The site on Bacillus anthracis holo-[acyl-carrier-protein] synthase posed a mixed chemical problem: a binder had to cover a hydrophobic patch fringed with basic side chains, while also meeting a pair of acids and a glycine-rich loop. All structures and binding effects described here were inferred by computation, and none was measured.

Target sequence: MIVGIGIDIIELNRIEKMLDGKLKFMERILTENERNVAKGLKGSRLTEFVAGRFAAKEAYSKAVGTGIGKEVSFLDIEVRNDDRGKPILITSTEHIVHLSISHSKEFAVAQVVLESSSS

Starting minibinder, 90 residues: NLFLEKYLSKDFFYRTLRIALAFPDEEFSEEDIKEAIEFVHEISGVPYSIAKRGVELAIEFIEYIEEKGYDIYNLTNEESEKLLEEFKNQ

Structure prediction before any mutation:
Amino acid sequence: MIVGIGIDIIELNRIEKMLDGKLKFMERILTENERNVAKGLKGSRLTEFVAGRFAAKEAYSKAVGTGIGKEVSFLDIEVRNDDRGKPILITSTEHIVHLSISHSKEFAVAQVVLESSSS
Amino acid sequence: NLFLEKYLSKDFFYRTLRIALAFPDEEFSEEDIKEAIEFVHEISGVPYSIAKRGVELAIEFIEYIEEKGYDIYNLTNEESEKLLEEFKNQ
């Protein structure tokens, strides 16, 4: 049974500005593992990666329905790629989490669907 | 709280709250608050004055939750929504 849906869209130029600035954006939003992946990226690929991860965590928070709590803290959510390169969202939830991330030239979009594991 | 009801969407407020909680370790220093405001301003594209007010309200709400005796990191969805509605009506 689907118990939550969330979507988030973010402008890539906003992420690019934050990455060029003084803000500790990546330290506040990305886990250590995610930051290690980011170290191997440059330019637009880095911007897309960071924007996609931010959008994914925001979409997850919307799907959960709360604005706060341990399940929605940025550093308690981690997005990894599986063996096929598909993004998967790892967190402490009991639900099955489905994630999709897309990019255009100007935007990153993430969608999360939460499915009850005990339906 | 009239500003929260009239000018801020729930999505914007919750995003602002998550950002505010990501910046301070245990205390809201002046520098952490300023950094959080700049983060909200840049990521949301709202005017700086709106981002500033949003962060101020988020901090007030965090303090309200603590004053009510809740652990902000252990709220249920129901508790969070109830506390927000109570906060909005002050």

Each mutant was built from and compared with the reference, the best design up to that point. Target residues are labelled as such, and all others belong to the binder.

The first mutant was D25A/E38W/N74E. E38, on helix 3, lay against target L23, while in the loops N74 grazed target K70 and D25 had no steady partner. It probably underperformed in silico. W38 leaned on target M18 instead, and I43 lost target I15, so the indole may have traded contacts rather than added them.

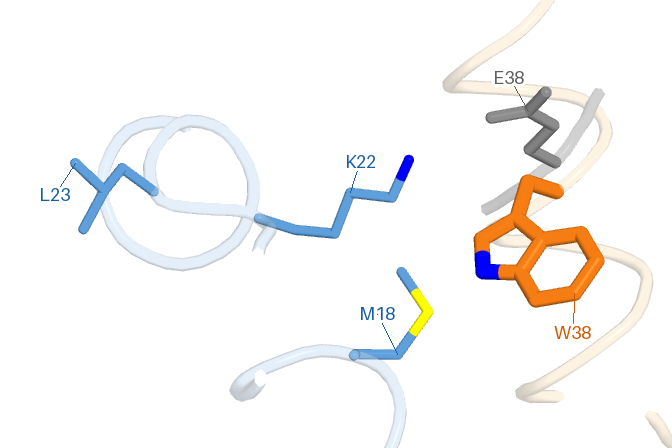
E38W near target M18, K22 and L23, with the old side chain gray, the new one orange and target residues blue. These views use one predicted model apiece and draw its polar contacts as dashes; the text counts only contacts that most of the models share.

In Y14S/D25W/F39W, the loop mutation accompanied changes to two interface rings: Y14 had rested on target G67, and F39 among target M18, F25, I29 and F54. The set was predicted to be harmless, but no improvement. S14 only skimmed its partner, and W39 exchanged target F54 for target R28, suggesting that the patch could accommodate a larger ring.

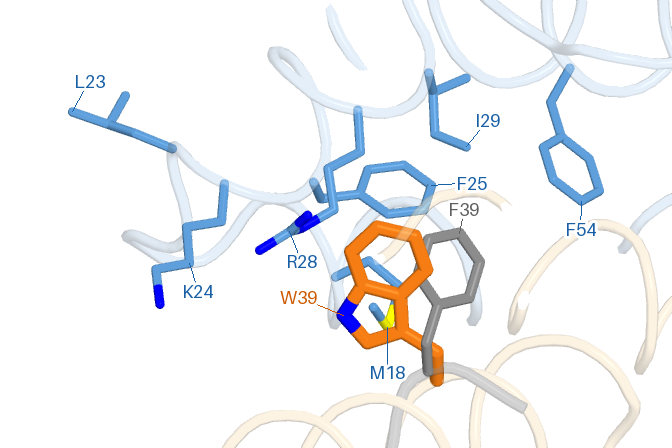
F39W with target M18, F25, R28, I29 and F54.

R15K/T16I altered helix 2, where R15 formed salt bridges with target D8 and E58 and T16 made no lasting contact. This mutant ranked lower. K15 kept only the bridge to target D8. A single ammonium group probably spans two carboxylates less well than a broad guanidinium, though T16I may have contributed.

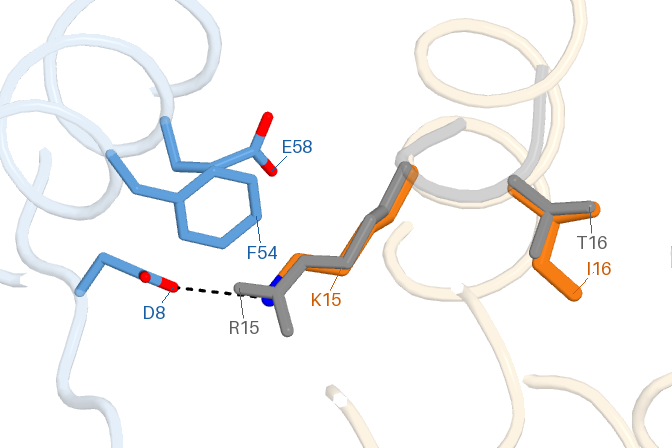
R15K/T16I with target D8, F54 and E58.

D25P changed only the loop residue with no steady hold on the target. It ranked slightly higher and became the reference. The proline found no partner either, although Y73 now lay against target K70. Stiffening of the loop is a possible reason, but the contacts offered no direct explanation.

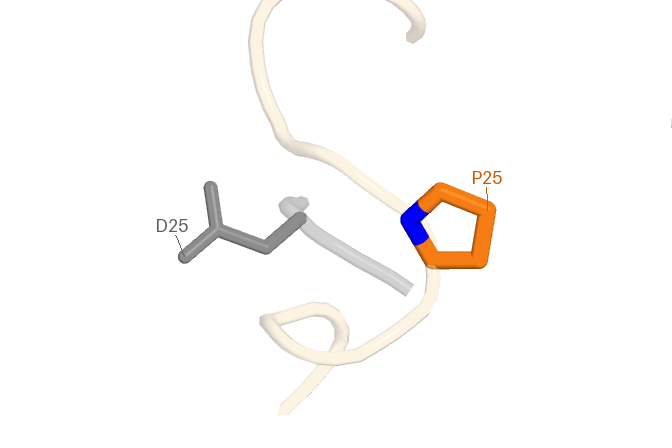
D25P, with the old binder laid onto the new pose and no target residue near enough to draw.

Of the residues replaced in K6R/I65V/N77A, only N77 engaged the target, hydrogen bonding to target T66 and the backbone of target V64. The ranking hardly moved, and the reference stayed. A77 lost both bonds, which perhaps had been worth little more than the bonds to water they replaced.

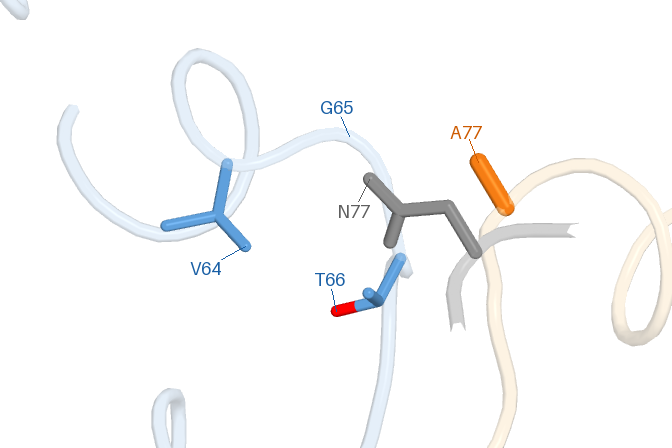
N77A beside target V64, G65 and T66.

D32N/E42I removed two acids from helix 3: D32 had paired with target R28, and E42 had lain against target M18. The pair outperformed the reference in silico and was carried forward. N32 gave up the salt bridge, while I42 spread across target R14, K17 and M18. Packing against the aliphatic stems of those basic residues may have helped, but neither mutation was tested alone.

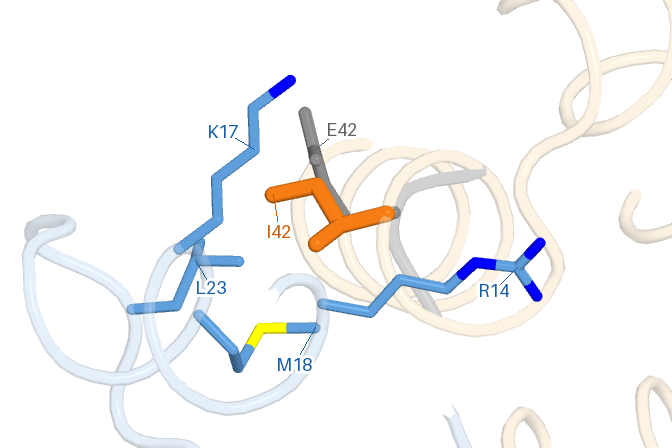
E42I with target R14, K17, M18 and L23.

Next came R15Y/I43W, replacing the arginine that bridged both target acids and an isoleucine seated on target I10, M18, F25 and F54. It ranked far lower. W43 retained those neighbors and added target I15, whereas Y15 touched target F54 and E58 without any salt bridge, and D11 parted from target K62. Lost charge pairing would fit the lysine result, although crowding by the tryptophan could not be excluded.

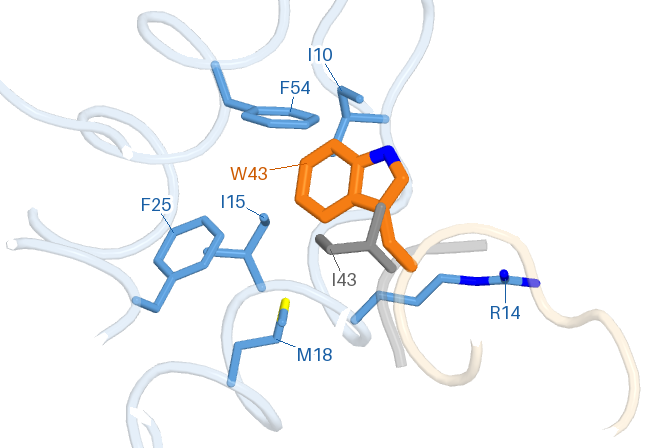
I43W among target I10, R14, I15, M18, F25 and F54.

L17Y/F39Y put tyrosines where L17 met target I68 and where F39 occupied the hydrophobic patch. The combination was predicted to be harmful. Y17 added target G69. Y39 hydrogen bonded to the backbone of target K24 and F25 but left target I29 and F54, as though its hydroxyl had drawn the ring away from the nonpolar surface.

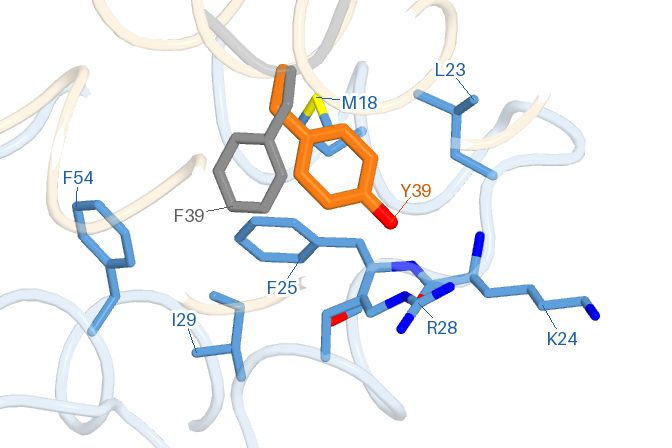
F39Y with target M18, K24, F25, I29 and F54.

L17V alone shortened the side chain facing target I68. It ranked about level and was not kept. Valine still reached that isoleucine, so a smaller aliphatic group apparently sufficed.

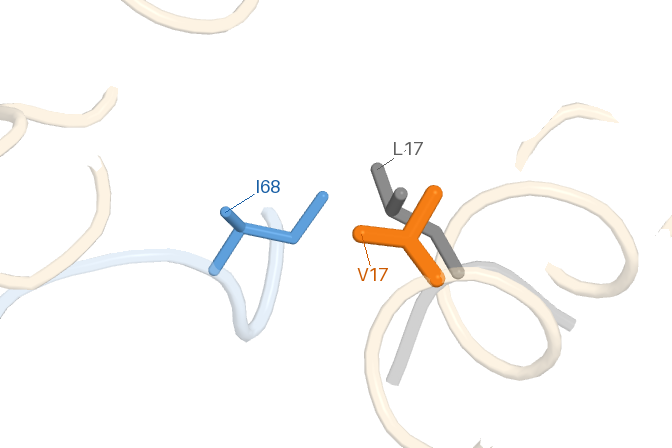
L17V next to target I68.

In R18W/F39H/I72L, the patch phenylalanine changed along with I72, which brushed target G69, and R18, which paired with target E58 and lay against target S61, G67 and F74. This mutant underperformed by a wide margin in silico. W18 spread along the target loop but had no salt bridge, H39 held only target M18 and F25, and L72 remained marginal. Both the missing charge and the smaller, more polar ring were plausible causes.

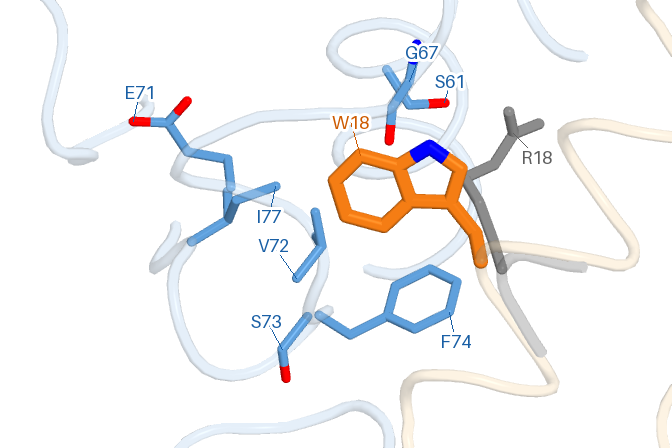
R18W with target S61, G67, V72, F74 and I77.

A22Q enlarged a methyl group that sat on target F74. The design ranked lower. Q22 hydrogen bonded to target S73 and the backbone of target V72 and F74, but R18 lost target F74 and F39 lost target I29. The longer side chain may have won its bonds by disturbing more useful packing.

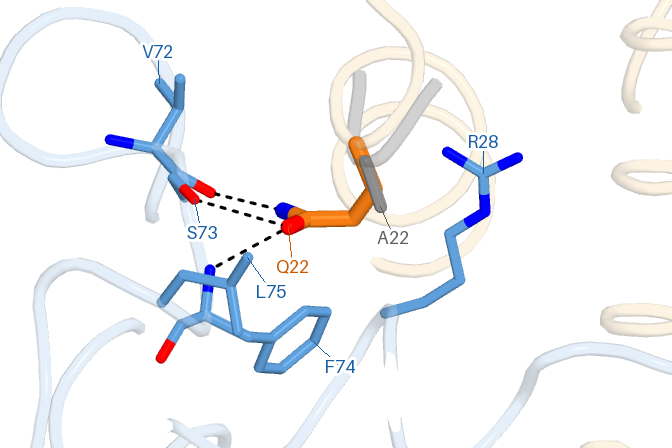
A22Q near target R28, V72, S73 and F74.

F23Y/I42Q/N74D changed the ring on target R28, the isoleucine across target R14, K17 and M18, and the asparagine grazing target K70. Together they were predicted to be helpful, giving a new reference. Y23 kept its partner, Q42 kept only target M18, and D74 had no steady contact. Elsewhere F39 gained target L23, I43 target I15, and L75 target I68, perhaps reflecting better seating. Isoleucine's wider packing at 42 thus seemed dispensable, though no single mutation could be credited.

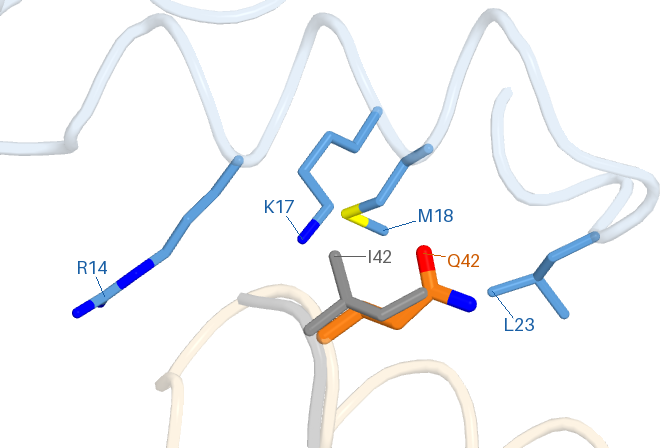
I42Q with target R14, K17, M18 and L23.

Y23F/N32G/N77P replaced two neighbors of target R28 and the asparagine bonded to the backbone of target V64 and T66. In silico, it underperformed. F23 still met the arginine, G32 lost touch, and P77 packed without hydrogen bonds. Since alanine had been tolerated at 77, backbone effects of glycine or proline in the helices seemed likelier than the lost bonds.

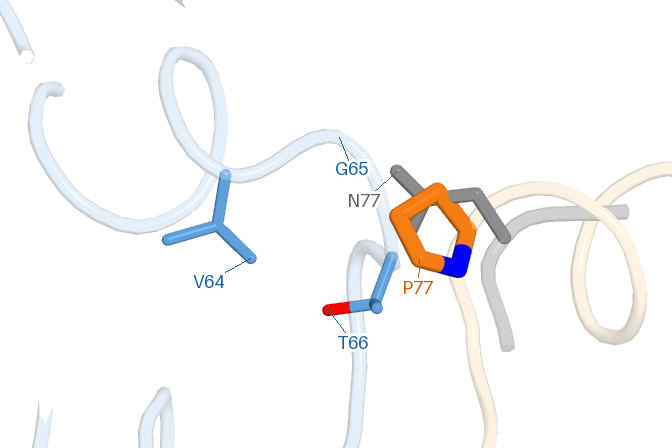
N77P beside target V64, G65 and T66.

P25D/S44T/Y64F changed two residues without steady target contacts, plus S44, whose backbone hydrogen bonded to target R14. The ranking was essentially unchanged, and the reference stood. T44 kept the bond, as one might expect of a main-chain interaction. Tolerance of the returning aspartate suggested that the proline's advantage was small at most.

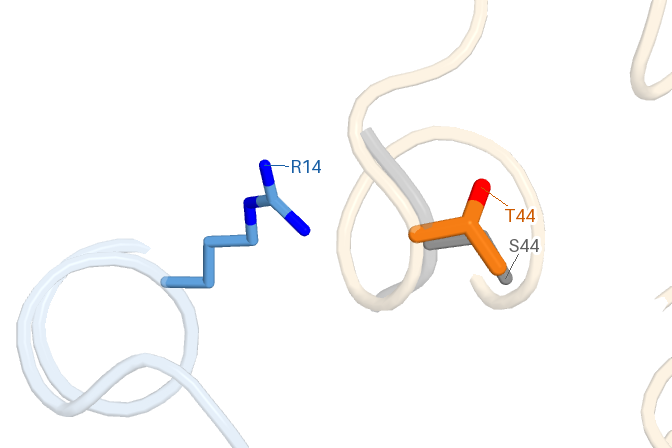
S44T next to target R14.

The best design therefore carried F23Y/D25P/D32N/E42Q/N74D. It ranked far higher than the start, with a confidently predicted interface.

Final sequence: NLFLEKYLSKDFFYRTLRIALAYPPEEFSEENIKEAIEFVHQISGVPYSIAKRGVELAIEFIEYIEEKGYDIYDLTNEESEKLLEEFKNQ

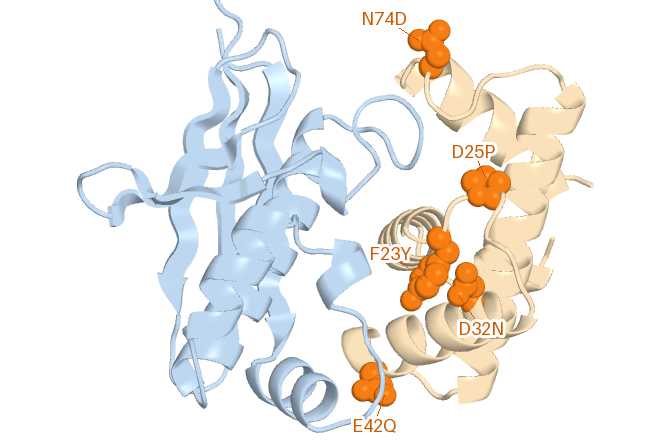
The final complex, with the target pale blue, the binder pale orange and side chains that differ from the start as orange spheres.

The predictions favored an interface carried by two helices. On helix 2, they preferred arginines at 15, bridging target D8 and E58, and at 18, pairing with target E58, supported by a small residue at 22 and a modest aliphatic one at 17. On helix 3, they favored a nonpolar aromatic at 39 and retention of isoleucine at 43, covering the patch around target M18 and F54. At the rim, neutral residues at 32 and 42 together fared better than acids, despite the basic target residues nearby. The things to avoid, mostly inferred from combined mutations, were replacing either arginine, polar rings at 39, bulk at 22, and glycine or proline in the contacting helices. Extra hydrogen bonds or larger rings brought no predicted gain when central salt bridges or packing were lost.